The target is the Bacteroidales UPF0102 protein KIG90_08890: MAQHNTLGAAGEQFAYEFLIREGFIVRERNWTMNHLEVDIIAERNGTFHFVEVKTRSQKNGYDPRRAINRQKQNNLINASRAYCRMCRRMDVNVQYDVILLYGSPDHFEMEYMPGYFRMPLRTYR

The starting binder is an antibody Fv: VH: EVQLQQSGAELVKPGASVKLSCTASGFTSGYGYMHWVKQRPEQGLEWIGRIFPGNGDTKYDPKFQGKATITADTSSNSAYLQLSSLTSEDTAVYYCSRSQLETQLFYWGQGTLVTVSA VL: DIQMTQSPSSLSASLGGKVTITCKASQDIGSRLAWYQHKPGKGPRLLIHYADLGLPGIPSRFSGSGSGRDYSFSISNLEPEDIATYYCLQFYDGLTFGGGTKLEIK

Modelled complex:
């Protein structure tokens, strides 16, 4: 089965290339630990970005502020804590981002929402 | 450091043309949009249009079709705004802005004053 | 074309107070609305993205809300540095600024 030819896989590759071009160091792709999953973990300017990538057929009629529910947000928070502990990097700022892609691999439109949700942890430093 | 440097003020006569420039530094080349925004004295901001320098794709607000032409030069990381058939209505400050994606006008230049005077 | 109606056109408020500015789009723009601060002699500064998403480094006293066609922007605990003109910007299809709101602090 050619799972890597799915629209979702193409969208993640597009997002990865975008982040590289924007000066991020991509630390992980498709990181998993137990049941925790993060599509892309990237670093720039002393901040670790935990990035959720979603691909949709079209932008029309879709409100991107509803891209991830509370459970997924909690899962990203848990994933960021686990990852930073594993890497012994409890000193970094953590930020949660969403990338949305619309269309097809040969013509994606992208929306990027850095800091998609706030949490008390990011205000410590 | 990310910066947008705009060309200097222009004093031009009605009917002439002017070409303004905006040079980006500190960006990864080829993957940003360059926008132009107009502000007449004591008026609000008006989006003119934008270009994706990588392929030259442009989009304009309908109000500026035929008035404005946006071009880019990827080798110098520059974008240009040409204004034709100048009138007093074209007297304004013109800002360039750079966005990561088509929609985020995150980085802005200092503005270039164009004065159209007989 | 998408029209943006911003109100009020000007405001006067006291230090430490709160102000609210509204923008109404001519159609549903799905939260694709930004808020900018513009001071004379400087380029505009992006404060709020996607209706309610505060940018890194932006004080939390700046906030946004809304969806569909109706959007609001608030500044609480007003400081002298907040004297500026504020603009909404729709980015659903093309880019359209609202008419602006000039804020003065008494």
């Amino acid at each position: 089965m050619a799972q890597h030819n799915t629209l979702g896989a193409a969208g993640e590759q597009f997002a990865y290339e975008f982040l590289i071009r924007e000066g991020f160091i991509v630390r992980e792709r498709n990181w998993t630990m137990n049941h925790l999953e993060v599509d892309i973990i990237a670093e720039r300017n002393g901040t670790f970005h935990f990035v959720e990538v979603k691909t949709r057929s079209q932008k029309n009629g879709y409100d991107p502020r509803r891209a991830i529910n509370r459970q997924k947000q909690n899962n990203l928070i848990n994933a960021s804590r686990a990852y930073c502990r594993m890497c012994r990097r409890m000193d970094v700022n953590v930020q949660y981002d969403v990338i949305l892609l619309y269309g097809s691999p040969d013509h994606f439109e992208m929306e990027y929402m850095p800091g998609y949700f706030r949490m008390p942890l990011r205000t410590y430093r | 450091e990310v910066q947008l440097q705009q060309s200097g003020a222009e004093l031009v006569k009605p009917g002439a043309s002017v070409k303004l420039s905006c040079t980006a530094s500190g960006f990864t080349s080829g993957y940003g949009y360059m926008h132009w925004v107009k502000q007449r004295p004591e008026q609000g901001l008006e989006w003119i249009g934008r270009i994706f320098p990588g392929n030259g794709d442009t989009k304009y607000d309908p109000k500026f079709q035929g008035k404005a032409t946006i071009t880019a030069d990827t080798s110098s990381n520059s974008a240009y705004l040409q204004l034709s058939s100048l009138t007093s209505e074209d007297t304004a400050v013109y800002y360039c802005s750079r966005s990561q994606l088509e929609t985020q006008l995150f980085y802005w230049g200092q503005g270039t004053l164009v004065t159209v005077s007989a | 074309d998408i029209q943006m109606t911003q109100s009020p056109s000007s405001l006067s408020a006291s230090l430490g107070g709160k102000v609210t500015i509204t923008c109404k789009a001519s159609q549903d723009i799905g939260s694709r609305l930004a808020w900018y601060q513009h001071k004379p002699g400087k380029g505009p500064r992006l404060l709020i993205h996607y209706a309610d998403l505060g940018l890194p480094g932006i004080p939390s006293r700046f906030s946004g809300s809304g969806s569909g066609r109706d959007y609001s922007f608030s500044i609480s605990n007003l400081e002298p540095e907040d004297i500026a003109t504020y603009y909404c910007l729709q980015f659903y299809d093309g880019l359209t600024f609202g008419g602006g709101t000039k804020l003065e602090i008494k």

The site spans a helix bearing Phe18, Arg21 and Glu22, strand residues including Tyr102 and Met110 to Met113, and a loop from Lys59 to Arg65. Initially VH meets the helix, VL meets the loop, and both reach the strands. Numbering is sequential along each chain; binder residues are marked VH or VL, and unmarked residues are the target's. All structures and binding outcomes are computed rather than measured.

The first candidate is VH p.Gln100His + VL p.Gly30Asp. VH Gln100 hydrogen-bonds to Glu22, while VL Gly30 grazes Tyr62, Asp63 and Pro64. With this pair, predicted binding gets far worse, and no reliable complex emerges. A lost hydrogen bond or repulsion from Asp63 could be responsible.

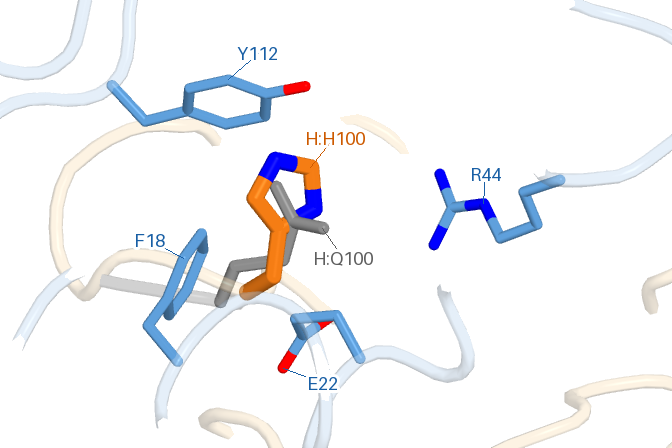
VH p.Gln100His, with the old side chain gray, the new one orange, and target Phe18, Glu22, Arg44 and Tyr112 blue. These views use one predicted model apiece and draw its polar contacts as dashes; the text follows the consensus of the predictions, so the two can differ.

Next comes VH p.Thr28Ala + VH p.Glu102Leu + VL p.Leu53Ile + VL p.Gly54Leu. VH Thr28 skims the helix, VH Glu102 has no stable partner, VL Leu53 rests against Arg65, Met113 and Tyr116, and VL Gly54 brushes Arg118. The combination pushes predicted binding upward and becomes the working design. VH Leu102 now lies against Phe18, Met110 and Glu111, while VL Ile53 retains Arg65 and Met113. Replacing an acid near Glu111 with a hydrophobic group plausibly helps, although no mutation is isolated.

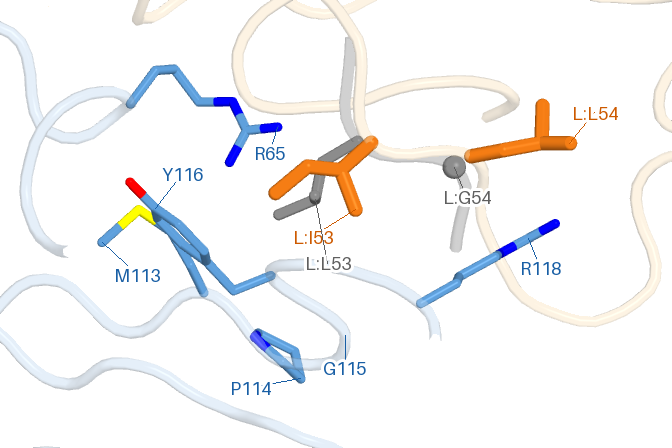
VL p.Leu53Ile + VL p.Gly54Leu beside Arg65, Met113, Tyr116 and Arg118.

VH p.Phe106Gln replaces a CDR-H3 ring that has no consistent target contact in this pose. The predicted affinity trails that of the working design by far, and the binder cannot be placed with confidence. Direct contacts do not explain this; the ring may support the loop's shape.

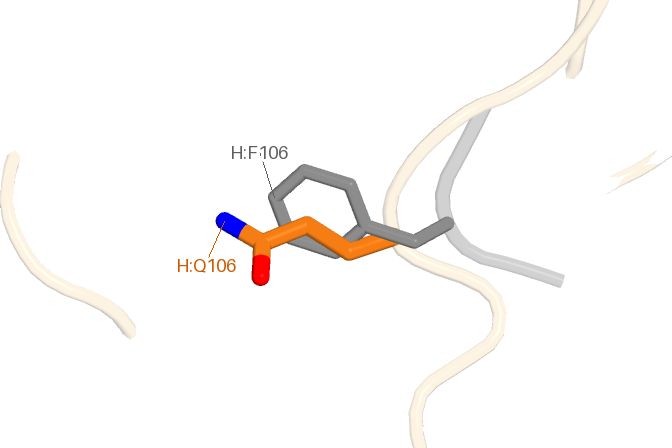
The site of VH p.Phe106Gln.

VL p.Gly30Asn adds a side chain where glycine lightly meets the target loop. If the binder undergoes this mutation, its complex is expected to form less readily. The asparagine hydrogen-bonds to the Gly61 backbone, but the pose shifts, parting VH Leu101 from Tyr112 and VH Leu102 from Phe18. Those losses may outweigh the contacts gained.

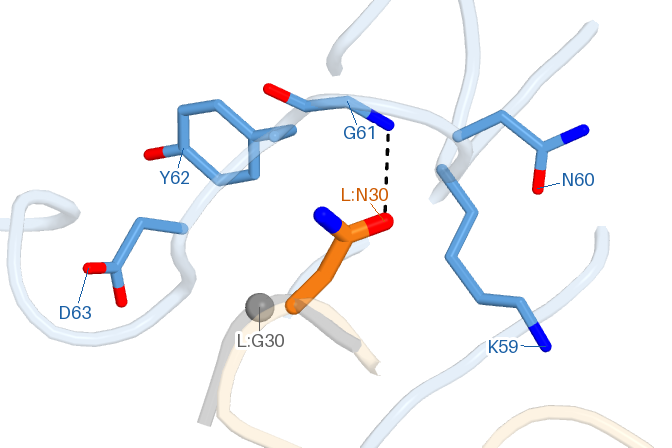
VL p.Gly30Asn beside the stretch from Lys59 to Asp63.

In VH p.Leu102Ile + VL p.Ile53Leu + VL p.Leu54Gly + VL p.Tyr92Asn, two CDR-L2 positions revert. VH Leu102 covers Phe18, Met110 and Glu111, and VL Tyr92 hydrogen-bonds to Lys59 and Asn60. Once these mutations are in the sequence, modelled affinity is much lower. VL Leu53 regains Tyr116, but VH Ile102 has no lasting contact and VL Asn92 only grazes Lys59. Either loss could contribute.

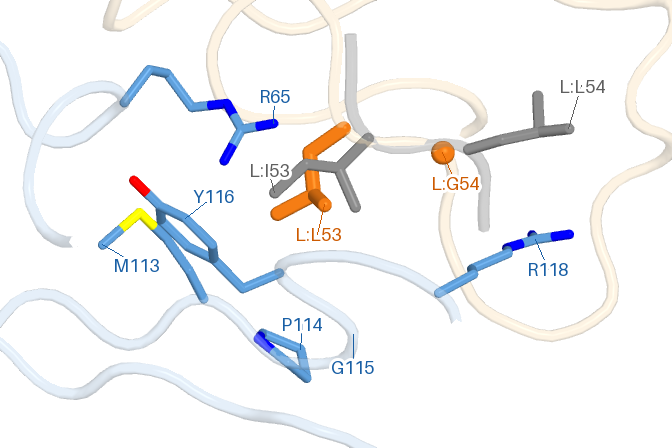
VL p.Ile53Leu + VL p.Leu54Gly near Arg65, Met113, Tyr116 and Arg118.

VL p.Ile53Trp enlarges a residue seated against Arg65 and Met113. Should it be made, recognition of the target is predicted to deteriorate. The tryptophan keeps Met113, while Arg65 makes new contacts with other VL residues, suggesting that the indole is accommodated only by rearrangement.

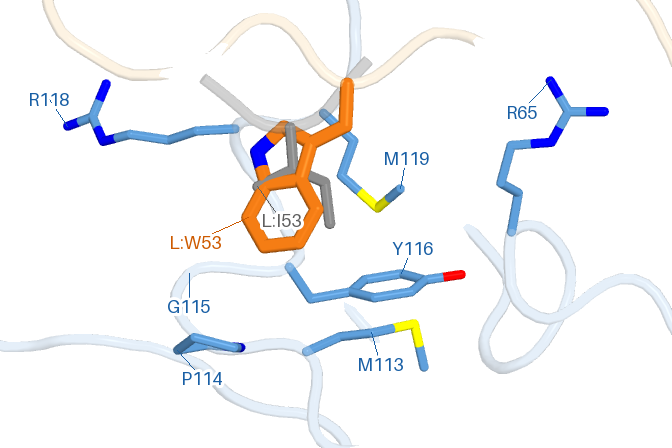
VL p.Ile53Trp with Arg65, Met113 and Tyr116.

Another candidate is VH p.Leu102Val + VL p.Gly30Leu + VL p.Ser31Asp + VL p.Leu54Tyr. VH Leu102 occupies the patch around Met110, VL Ser31 hydrogen-bonds to Asp63 and touches Arg65, and the other two make glancing contacts. Here computed binding gets far worse, with no dependable pose. An acid facing Asp63 and a shortened hydrophobic side chain are both possible causes.

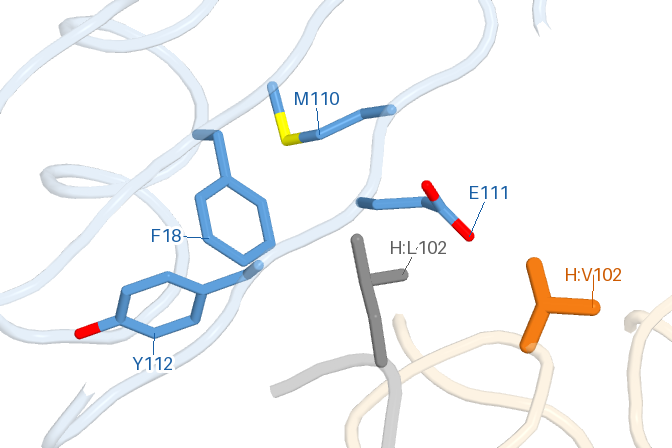
VH p.Leu102Val laid onto the earlier design's pose, near Phe18, Met110, Glu111 and Tyr112.

VL p.Asp52Gln neutralizes and lengthens a residue salt-bridged to Arg65. The mutation pushes predicted binding downward. Glutamine still hydrogen-bonds to Arg65, but VL Ile53 loses that arginine and VH Leu102 loses Glu111. The cost may lie in fitting the longer side chain as much as in losing the charge.

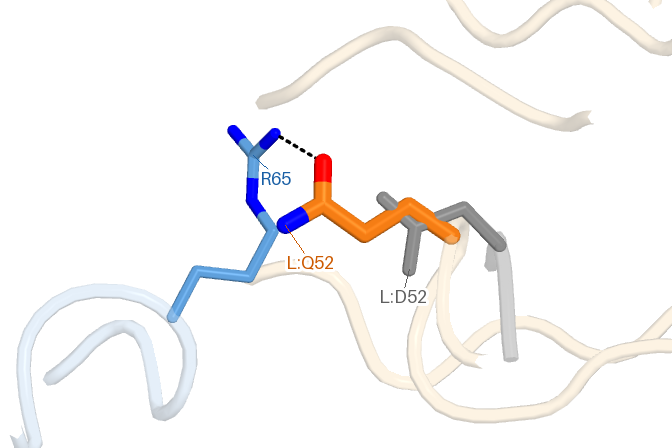
VL p.Asp52Gln opposite Arg65.

VL p.Ile53Tyr puts a phenol where isoleucine meets Arg65 and Met113. The expected affinity falls far short of the working design's, and no convincing complex is found. Together with the tryptophan result, this suggests that bulky rings fit poorly here.

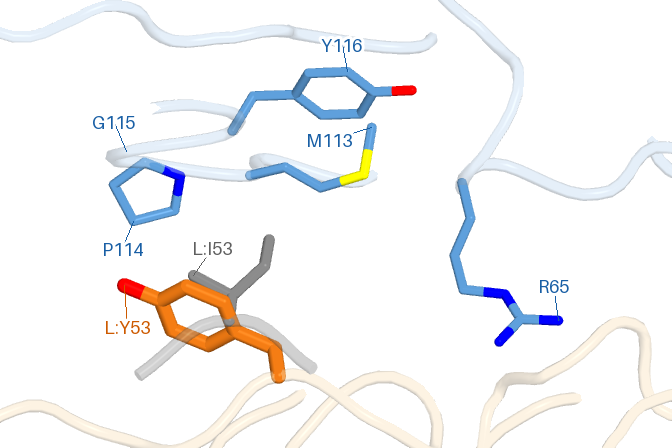
VL p.Ile53Tyr near Arg65, Met113 and Tyr116.

VL p.Leu55Phe alters a CDR-L2 residue with no regular target partner. With this mutation, the complex is predicted to form more readily, and it joins the working design. The pose shifts: the VL Phe55 backbone hydrogen-bonds to Arg118, VH Phe27 meets Glu22, and VH Ala28 bonds to Arg21 backbone to backbone, while VH Leu101 and VH Leu102 give up some packing. The benefit probably reflects this overall reseating.

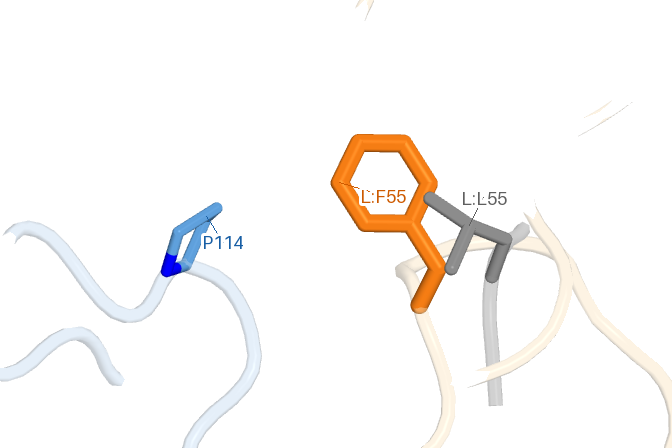
VL p.Leu55Phe beside Pro114.

The next candidate is VL p.Gly30Leu + VL p.Ile53Val + VL p.Pro56Trp + VL p.Tyr92Phe. The glycine brushes Pro64, the isoleucine touches Tyr116, the proline nestles against Gln95, Pro114 and Gly115, and the tyrosine hydrogen-bonds to Asn60. Once all four are present, predicted affinity is much lower and the binder's placement is uncertain. Crowding by tryptophan or loss of the tyrosine hydroxyl may matter, but the effects cannot be separated.

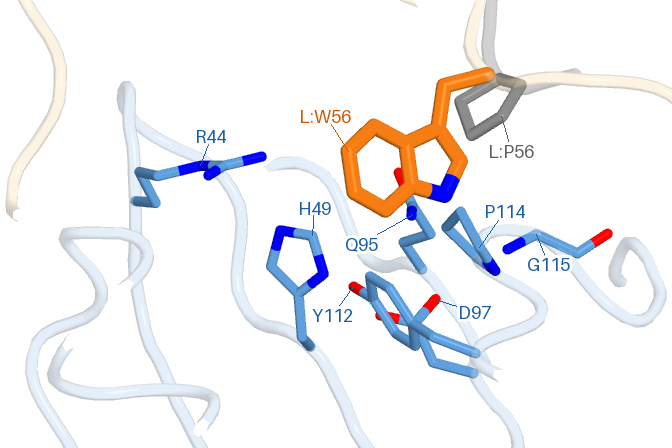
VL p.Pro56Trp laid onto the earlier design's pose, near Gln95, Pro114 and Gly115.

VL p.Ser31Ala removes the hydroxyl from a residue now hydrogen-bonded to Arg65. Should this change be made, recognition is expected to improve, and it is carried forward. Alanine lies against Arg65, and neighbouring VL Arg32 gains a hydrogen bond to Tyr102. A small nonpolar group apparently suffices and may help its neighbour settle.

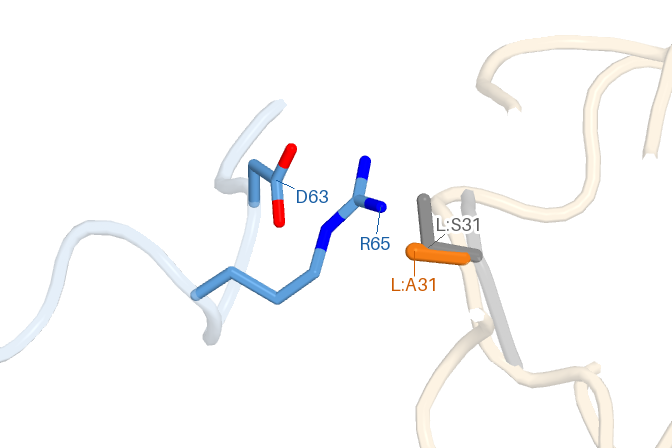
VL p.Ser31Ala with Asp63 and Arg65.

VL p.Arg32Asn shortens a residue that lies along Lys59 and Pro64, hydrogen-bonds to Tyr102 and the Tyr62 backbone, and forms a salt bridge with Glu111. For this mutation, modelled binding gets far worse. Asparagine scarcely reaches Glu111, which also loses its contacts with VL Tyr50 and VH Leu101. Arginine's length and charge seem to organize this region.

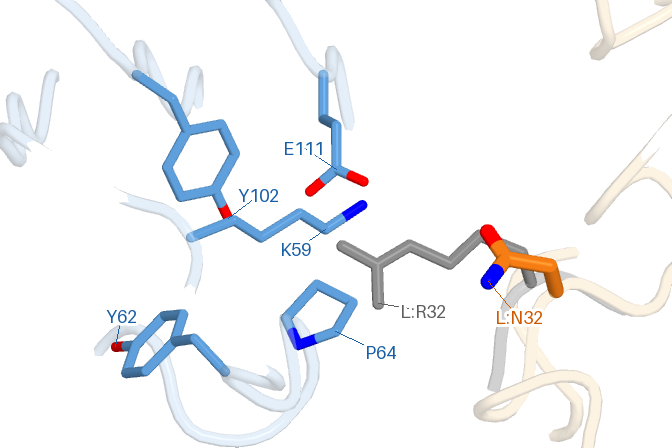
VL p.Arg32Asn among Lys59, Tyr62, Pro64, Tyr102 and Glu111.

VL p.Asp52Asn exchanges the acid paired with Arg65 for a similarly sized amide. This moves predicted binding hardly at all, and the aspartate stays. Asparagine only brushes Arg65, so the salt bridge appears dispensable in this pose. Glutamine's earlier penalty may reflect its length or the different pose.

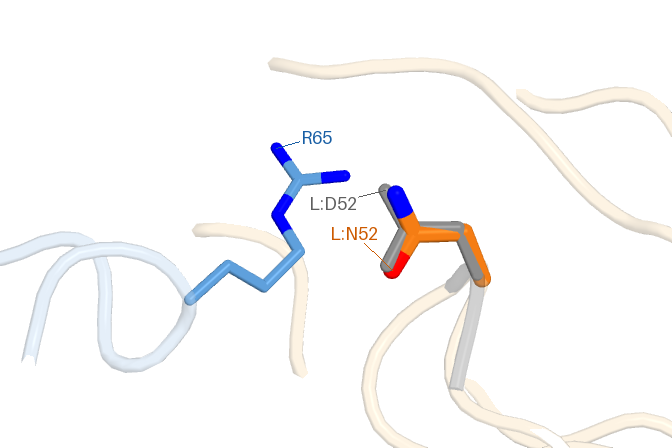
VL p.Asp52Asn opposite Arg65.

VH p.Leu101Gly + VL p.Gly30Phe removes a side chain touching Phe18, Met110 and Glu111, and adds one where glycine skims Pro64. The computed affinity exceeds that of the working design, and both mutations are kept. VL Phe30 rests on Gly61, VH Gly101 grazes Met110, and VH Thr103 reaches Glu111. The ring may cover exposed backbone while glycine lets CDR-H3 resettle, but neither can be credited alone.

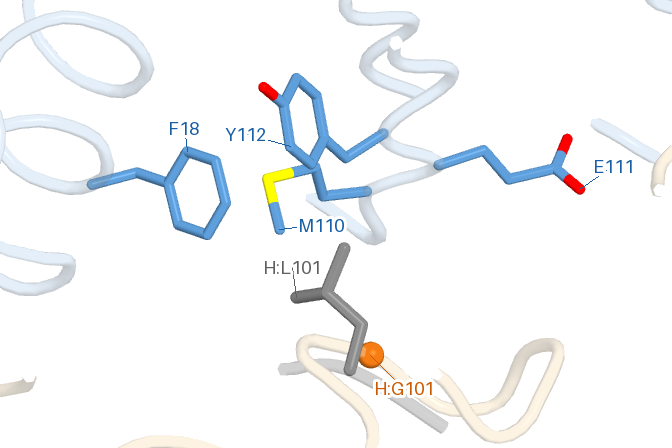
VH p.Leu101Gly near Phe18, Met110, Glu111 and Tyr112.

VH p.Phe27Leu replaces a ring lying against Glu22. If the binder takes this mutation, the complex is expected to form about as readily, and phenylalanine is retained. Leucine makes the same contact, which suggests that aromaticity is unnecessary here.

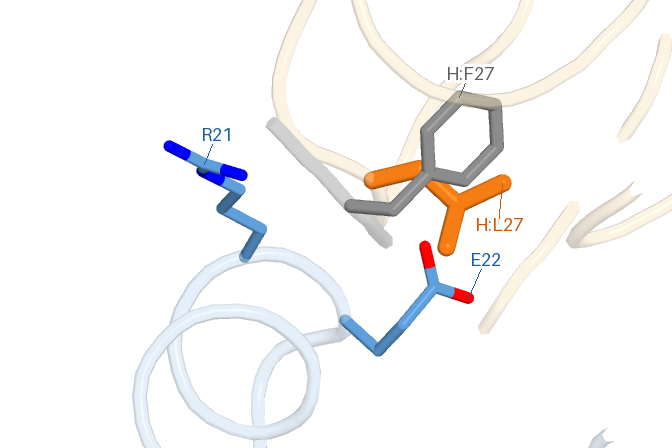
VH p.Phe27Leu beside Arg21 and Glu22.

VL p.Arg32Asn + VL p.Ile53Phe changes the arginine linking the target loop to Glu111 and the isoleucine touching Tyr116. Once both are in place, predicted affinity is far lower, and no trustworthy pose results. Losing the arginine could account for this by itself, so the ring's contribution is unknown.

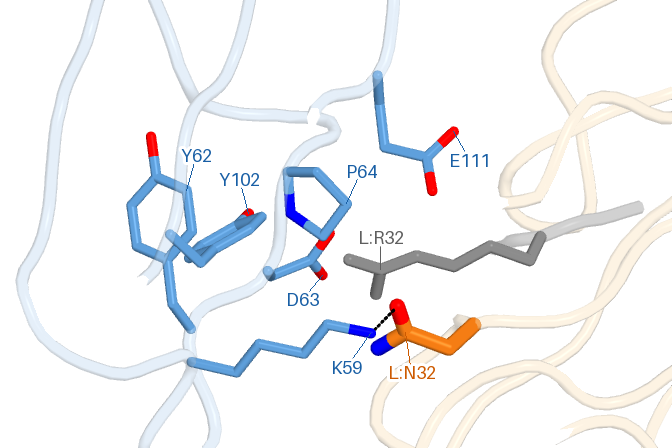
VL p.Arg32Asn with Lys59, Tyr62, Asp63, Pro64, Tyr102 and Glu111.

The best design overall carries VH p.Thr28Ala + VH p.Leu101Gly + VH p.Glu102Leu + VL p.Gly30Phe + VL p.Ser31Ala + VL p.Leu53Ile + VL p.Gly54Leu + VL p.Leu55Phe. Its interface is confidently modelled, and it is predicted to bind far better than the start. Its sequence is: VH: EVQLQQSGAELVKPGASVKLSCTASGFASGYGYMHWVKQRPEQGLEWIGRIFPGNGDTKYDPKFQGKATITADTSSNSAYLQLSSLTSEDTAVYYCSRSQGLTQLFYWGQGTLVTVSA VL: DIQMTQSPSSLSASLGGKVTITCKASQDIFARLAWYQHKPGKGPRLLIHYADILFPGIPSRFSGSGSGRDYSFSISNLEPEDIATYYCLQFYDGLTFGGGTKLEIK

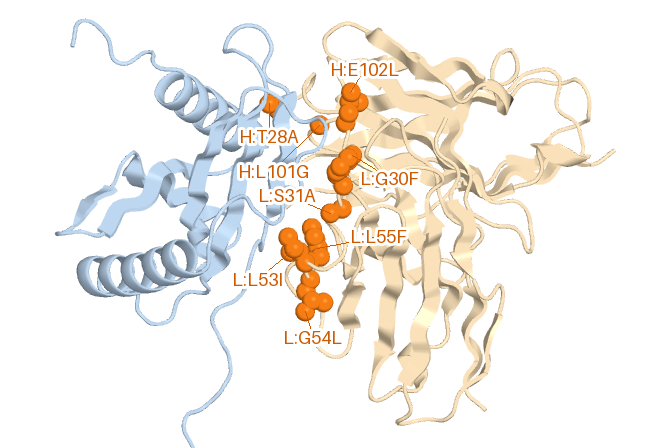
The whole final complex, with the target pale blue, the binder pale orange, and side chains that differ from the start as orange spheres.

Against this target, the predictions most clearly favor a long, positive side chain at VL 32, where arginine ties the target loop to Tyr102 and Glu111, with VL Tyr50 also bonding to Glu111. They prefer a small alanine at VL 31, an aliphatic residue at VL 53, and phenylalanine at VL 55 and VH 106, both of which end up against Pro114, as does VL Pro56. Leucine at VH 102, and the pairing of VL Phe30 with VH Gly101, are supported only in combinations. At the helix, VH Arg98 pairs with Glu22, and VH 27 accepts leucine or phenylalanine. VL 52 tolerates a short acid or amide.

The predictions disfavor asparagine at VL 30 or VL 32, glutamine at VL 52 or VH 106, and large aromatic rings at VL 53. They also caution against judging a mutation by a new hydrogen bond alone, since contacts elsewhere can be lost as the binder adjusts.